# Substitutions in a minibinder against sigma-70 region 2

The starting design is a 77-residue helical minibinder that sits with its third and fourth helices against sigma-70 region 2 from Firmicutes bacterium CAG:582.

Target sequence: MKERFNELYQLYKNDIYRLAYSYLLNEQDSEDVIQKVYIKLYNNKKILTLSNDEAKRWLFRICINESKDILKSPWKKLKTTITNDVKDNKTKDDSLVDALNNINPDYRIPLYLFYYEGYSIKEIAKQLKKSESAIKMRLLRGKEALRKEMGGSINE

Starting binder: MSEEDLERIKEIAEEMAEIAKKRNPEAYEAFVRVLNSKESPEEYSRKLMHLFLRYGNKFPELRELAREGILIYLNSN

A model of the two together, with the target as the first chain:
């Protein structure tokens, strides 16, 4: 149990961080989400008996829920608005990650799950509690937005 | 996706695999697995898009290749 908990932590902590960061674009909030996710794992020992893939999907669901709760908070909503214009001034070498991060989360998260994590549309619909048609539409619009961010000006 | 675009994405993936061969065996094997698959052009290109996003930032040499592959995919869909 303790060994399995540590195994799942080591396997997926970076994946959980990336997903939380895709939502929150904030290092501190993403670390807070990781803590909450693994506290819930500790309190749900039946998850420790699942396969790695099943446990990962459960961890991702918790990460999504905790990230959304942070975004819904009145205090965080106000703070996010104030800091939302401050872009990370990291090196230009992270252009793939930066392009994805510049996209509205309603499109970014389905794109991330579909292309980066390899989820099916059905699985994304289940995870985000949306219809499959809604996910298809978000993927289409997200791809258009991502193309813009990566390709520069279409007019040029 | 045109045959020309599919050919170019395939060439990009092959070049990325070769760059990764000694430096990141996980990436190399992932690319080779998709390149050797017998899937429809749509599923094949989608799987390559996944690999471009996942591995494109592993090394500077891969970044511009991945960007080109992603853009070809996005412009074709």

Helix 3 of the binder lies across the target's Phe114, Tyr115 and Tyr116 and reaches target Leu96. Helix 4 also touches that leucine and runs along the target helix carrying Lys143, Leu146, Arg147 and Met150.

The structures and binding effects here all come from prediction, so treat them as plausible estimates that nobody has measured. Each trial is built on, and compared with, the best design so far, called the template.

## Trial 1: N57W

Binder Asn57, on helix 3, rests against target Leu96. With tryptophan there, the design ranks worse and has no reliable docked position. The large indole probably finds too little room.

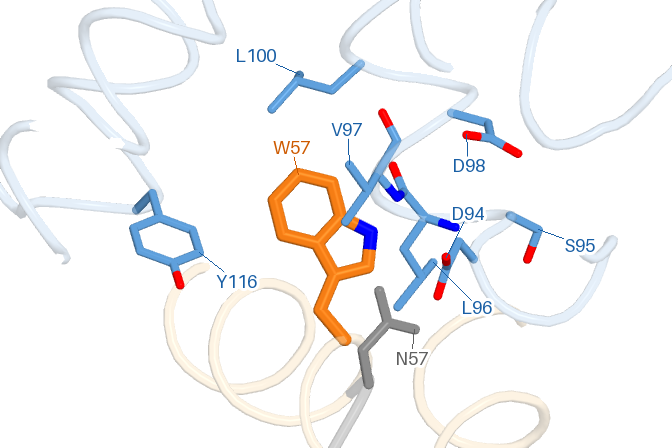
N57W overlaid on the template's pose near target Ser95, Leu96 and Val97, with the old side chain gray, the new one orange and target residues blue, as in all close-ups. Each close-up shows one of several predicted models, with close polar atoms joined by dashes; the text goes by what most predictions agree on, which may be fewer bonds.

## Trial 2: R54K

Arg54 on binder helix 3 leans on target Tyr116, close to the like charge of target Arg18. Lysine leaves the ranking essentially unchanged, and the template stays. Lys54 keeps the tyrosine contact and is no longer close to Arg18, so either long, basic side chain seems to serve.

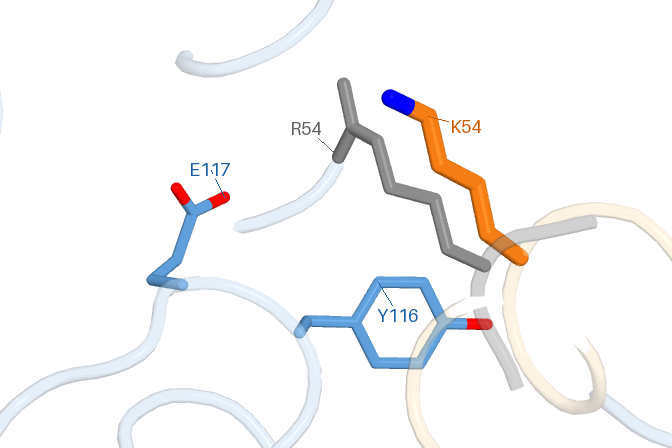
R54K beside target Tyr116 and Glu117.

## Trial 3: R63F+I70Q+L74E

All three substitutions fall on binder helix 4. Arg63 grazes the target's Asp93–Ser95 loop, Ile70 sits against target Leu96 and Met150, and Leu74 nestles among target Lys143, Leu146 and Arg147.

This variant ranks far worse, with no convincing pose. Making two hydrophobic contact residues polar is a likely cause, though Phe63 may share the blame.

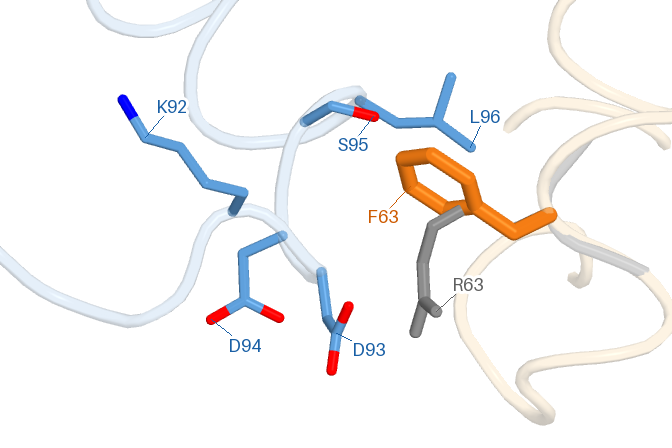
R63F laid onto the template's pose beside target Lys92 through Leu96.

## Trial 4: R46Q+H50E+N77H

On binder helix 3, Arg46 lies against target Phe114 and Tyr115, while His50 touches target Tyr116 and hydrogen-bonds to the backbone of both tyrosines. The binder's terminal Asn77 only brushes target Lys143.

The combination is expected to hurt binding. Gln46 and His77 keep the old contacts, but Glu50 merely rests on Tyr115, and binder Arg54 now bonds to the Tyr116 backbone. Losing the histidine's bonds is the likeliest cost, since a carboxylate cannot donate to backbone carbonyls.

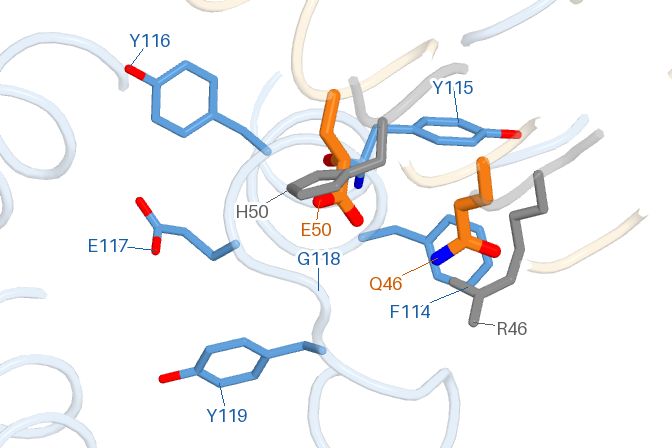
R46Q and H50E along target Phe114 through Tyr119.

## Trial 5: L53M+L74Y

Binder Leu53, on helix 3, skims target Tyr115 and Tyr116, and binder Leu74 sits among target Lys143, Leu146 and Arg147. The pair ranks far worse, and the binder no longer docks with confidence. Tyrosine may be too bulky for the leucine's place, but its effect cannot be separated from that of Met53.

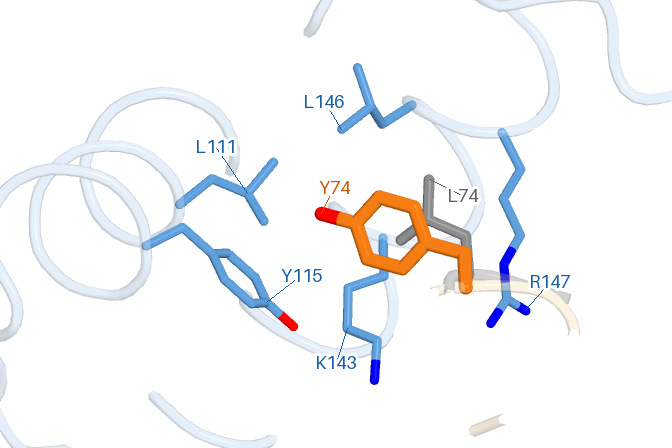
L74Y near target Tyr115, Lys143, Leu146 and Arg147.

## Trial 6: L74M

Here binder Leu74 changes alone, at the same site between target Lys143, Leu146 and Arg147. Methionine is expected to hurt badly, and no dependable pose emerges. Both residues are hydrophobic, so the site appears to select for shape, favoring a compact, branched side chain over a longer, flexible one.

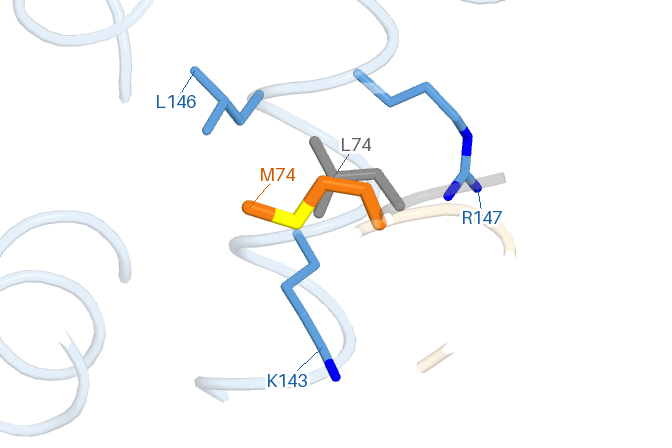
L74M beside target Lys143, Leu146 and Arg147.

## Trial 7: R46I+N57D

These substitutions sit toward opposite ends of binder helix 3, where Arg46 contacts target Phe114 and Tyr115, and Asn57 contacts target Leu96. The design ranks far better and becomes the template.

Ile46 keeps both aromatic neighbors. Asp57 touches target Ser95 as well as Leu96 and hydrogen-bonds to the backbone of target Leu96 and Val97. Binder Arg63 also settles against target Ser95, and binder Arg67 bonds to the backbone of target Asp94.

Leu96 and Val97 begin a target helix, where exposed backbone NH groups suit a carboxylate. Such capping is an appealing explanation, although isoleucine's hydrophobic fit against the rings could contribute too.

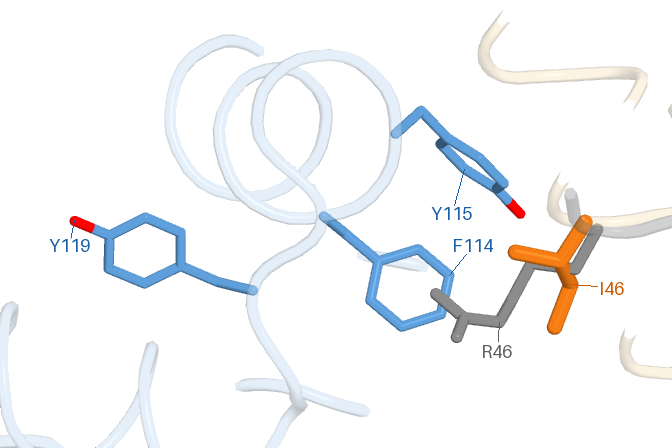
R46I beside target Phe114, Tyr115 and Tyr119.

## Trial 8: L53A+R67Q+Y73F

Binder Leu53 now rests on target Tyr115. On helix 4, Arg67 touches target Met150 and bonds to the backbone of that residue and target Asp94, while Tyr73 lies against target Tyr115 and hydrogen-bonds to it.

Together these substitutions rank far worse. Ala53 touches target Tyr116 instead, Gln67 hardly reaches Met150, and Phe73 contacts target Tyr115 and Lys143 but has no hydroxyl for the bond. Binder Asp57 also loses its hold on target Ser95 and Leu96. The losses probably add up, outweighing a new salt bridge from binder Arg54 to target Glu117.

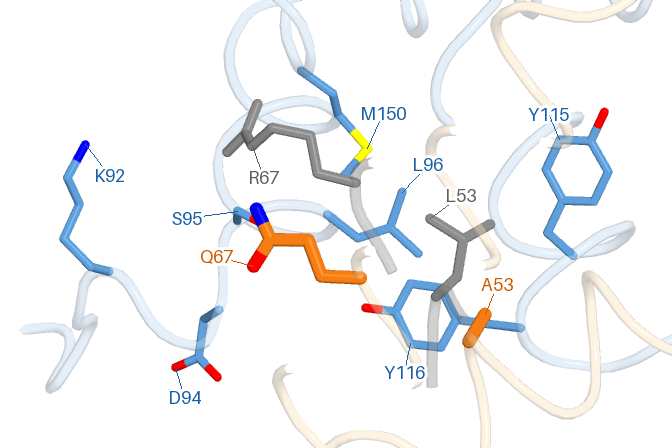
R67Q and L53A with target Asp94, Leu96, Tyr115, Tyr116 and Met150.

## Trial 9: I9M+N24D+I70M

Binder Ile9, in helix 1, and Asn24, in a loop, have no lasting contact with the target, whereas Ile70 lies against target Leu96 and Met150. The set is expected to help, and all three carry forward.

Met70 keeps the same partners, and the other two stay off the interface. Binder Leu53 gains contact with target Tyr116, Tyr73 with target Lys143, and Arg54 forms a salt bridge to target Glu117, while His50 stops leaning on target Tyr115. Methionine may let the helices seat more comfortably, but the distant substitutions could also matter.

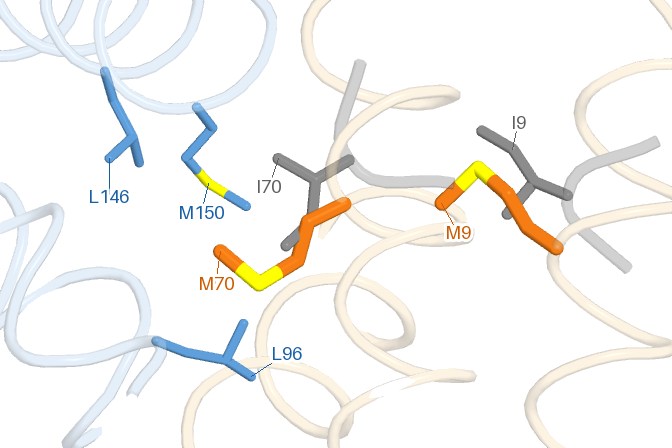
I70M and I9M, with target Leu96, Leu146 and Met150.

## Trial 10: R54Y+D57N+R67Q

In this template, binder Arg54 touches target Tyr116 and forms salt bridges with target Asp15 and Glu117. Asp57 caps the target helix at Leu96 and Val97, and Arg67 bonds to the target's Asp94 backbone while touching target Leu96 and Met150.

The result ranks worse. Tyr54 still meets Tyr116, Asn57 touches only Val97, and Gln67 keeps its nonpolar contacts. Their salt bridges and backbone bonds are all gone, which plausibly explains the drop without singling out one substitution.

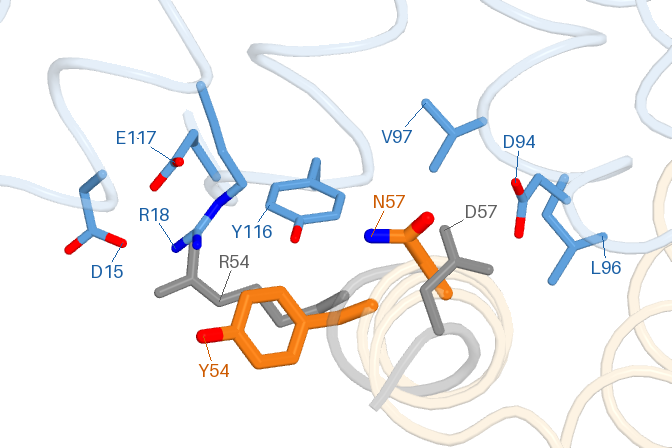
D57N and R54Y with target Asp15, Leu96, Val97, Tyr116 and Glu117.

## Trial 11: N77E

Asn77, at the binder's C-terminus, makes only glancing contact with target Lys143. Glutamate ranks better and joins the template. Its contact is just as faint, so the contacts do not explain the gain. Longer-range attraction to this basic part of the target is one possibility.

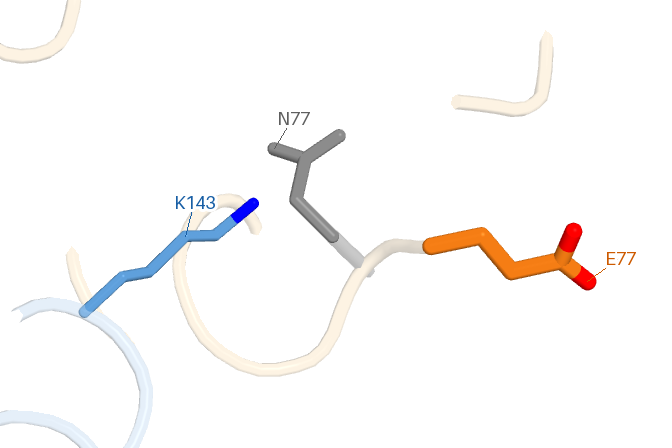
N77E near target Lys143.

## Trial 12: I46F+M70D

Binder Ile46 rests on target Phe114, and binder Met70 on target Leu96 and Met150. Changing both is expected to hurt severely, and the predicted docking becomes unreliable. A short, charged aspartate against two hydrophobic side chains is the main suspect, though the larger Phe46 might also crowd its neighbors.

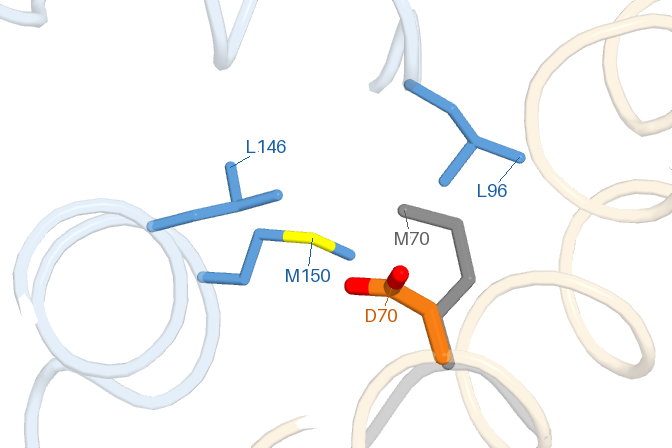
M70D superimposed on the template's pose among target Leu96, Leu146 and Met150.

## Trial 13: D57P+M70L+E77D

Binder Asp57 now hydrogen-bonds to target Ser95 as well as to the backbone of target Leu96 and Val97. Met70 contacts target Leu96 and Met150, and Glu77 brushes target Lys143.

This design ranks far worse. Leu70 retains both partners and Asp77 even makes a salt bridge to Lys143, but Pro57 only touches Val97. Proline cannot provide the cap and may distort helix 3, making it the most likely source of the damage.

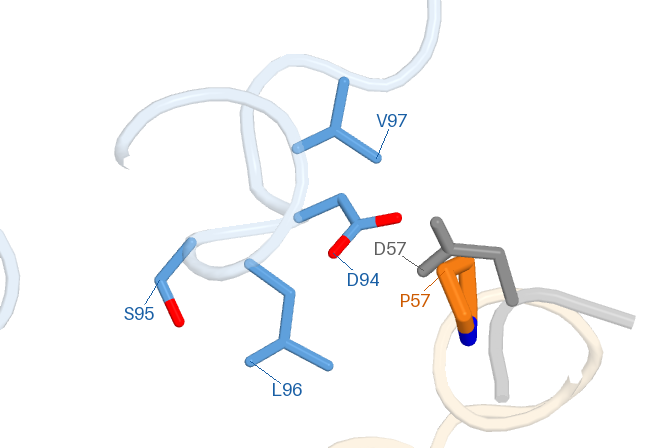
D57P beside target Asp94 through Val97.

## Trial 14: L53Q+L74D

Binder Leu53 is by now surrounded by target Leu96, Val97, Tyr115 and Tyr116, and Leu74 remains among target Lys143, Leu146 and Arg147. The variant ranks far worse and yields no trustworthy pose. Both substitutions put polar groups where leucine supplied nonpolar packing. The neighboring lysine and arginine might seem to invite an acid, but leucine probably uses their hydrocarbon stems.

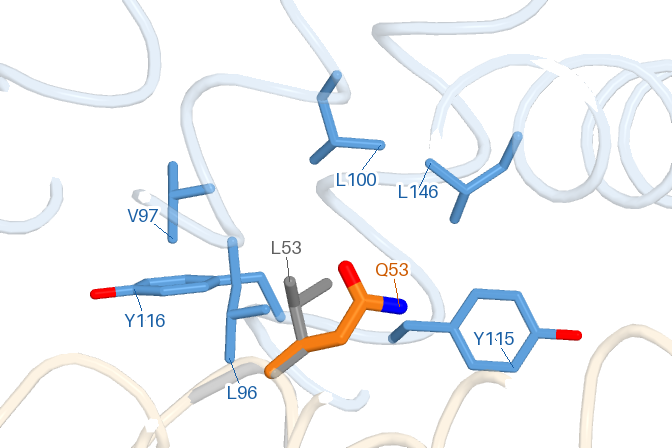
L53Q placed on the template's pose among target Leu96, Val97, Tyr115 and Tyr116.

## Trial 15: G56E

Gly56 on binder helix 3 scarcely touches target Leu96. A glutamate here is expected to hurt greatly.

Glu56 does contact target Ser95 and Leu96 and bonds to the Leu96 backbone, and binder Arg63 gains a salt bridge to target Asp93. However, binder Asp57 loses its hydrogen bonds to Ser95 and Leu96. The new side chain seems to compete for the same site, disrupting a better arrangement that glycine leaves room for.

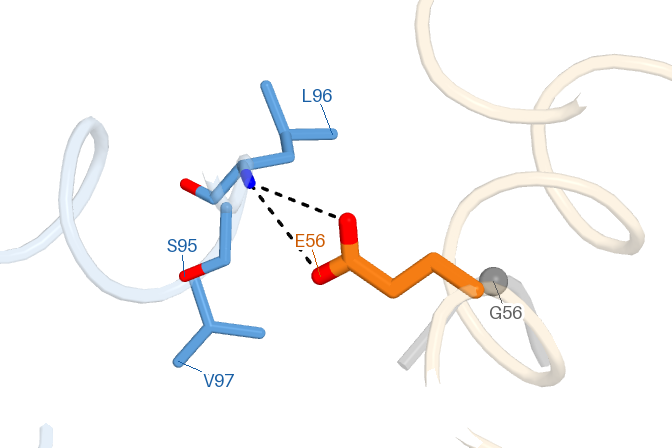
G56E beside target Ser95, Leu96 and Val97.

## Trial 16: Y73V

Binder Tyr73 lies against target Tyr115 and Lys143 and hydrogen-bonds to the former. With valine, the design ranks far worse. Val73 hardly reaches either partner, and binder Leu53 loses contact with target Leu96 and Tyr115. The tyrosine appears to support the surrounding packing, though this substitution cannot separate the value of its ring from that of its hydroxyl.

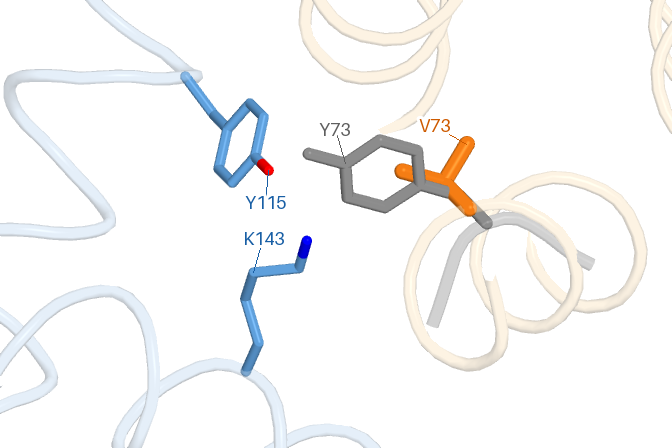
Y73V beside target Tyr115 and Lys143.

## The best design

The best design comes from trial 11 and carries I9M+N24D+R46I+N57D+I70M+N77E. It ranks far better than the start, and its interface is predicted with confidence.

Final binder: MSEEDLERMKEIAEEMAEIAKKRDPEAYEAFVRVLNSKESPEEYSIKLMHLFLRYGDKFPELRELAREGMLIYLNSE

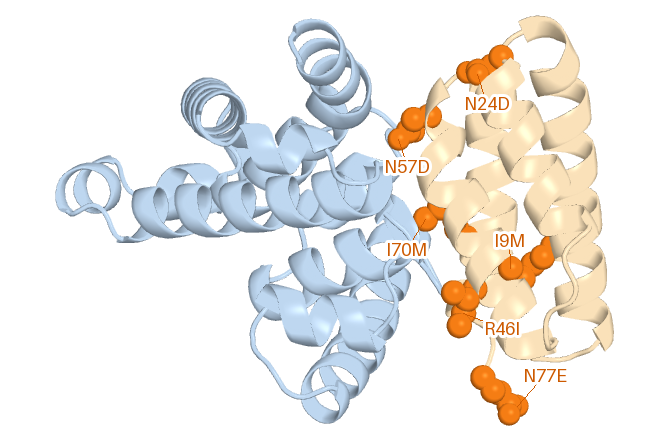
The whole final complex, with the target pale blue, the binder pale orange and side chains that differ from the start as orange spheres.

## What this target wants from a binder

The predictions favor a hydrophobic center. Binder Leu53 lies among target Leu96, Val97, Tyr115 and Tyr116, Met70 meets target Leu96 and Met150, and Ile46 covers target Phe114. The clearest evidence from single substitutions supports Tyr73 against target Tyr115, and Leu74 beside target Leu146, where even methionine is disfavored.

Around that center, they favor an aspartate at binder position 57 to cap the target helix starting at Leu96, with glycine at 56 leaving it room. Binder His50 and Arg67 supply bonds to the target backbone, and Arg54 pairs with target Asp15 and Glu117, though support for these comes from combined substitutions. Glutamate is preferred over asparagine at binder position 77.

The predictions argue against polar or charged residues at binder positions 53, 70 and 74, tryptophan or proline at 57, a small residue at 73, and new contacts that displace the Asp57 cap.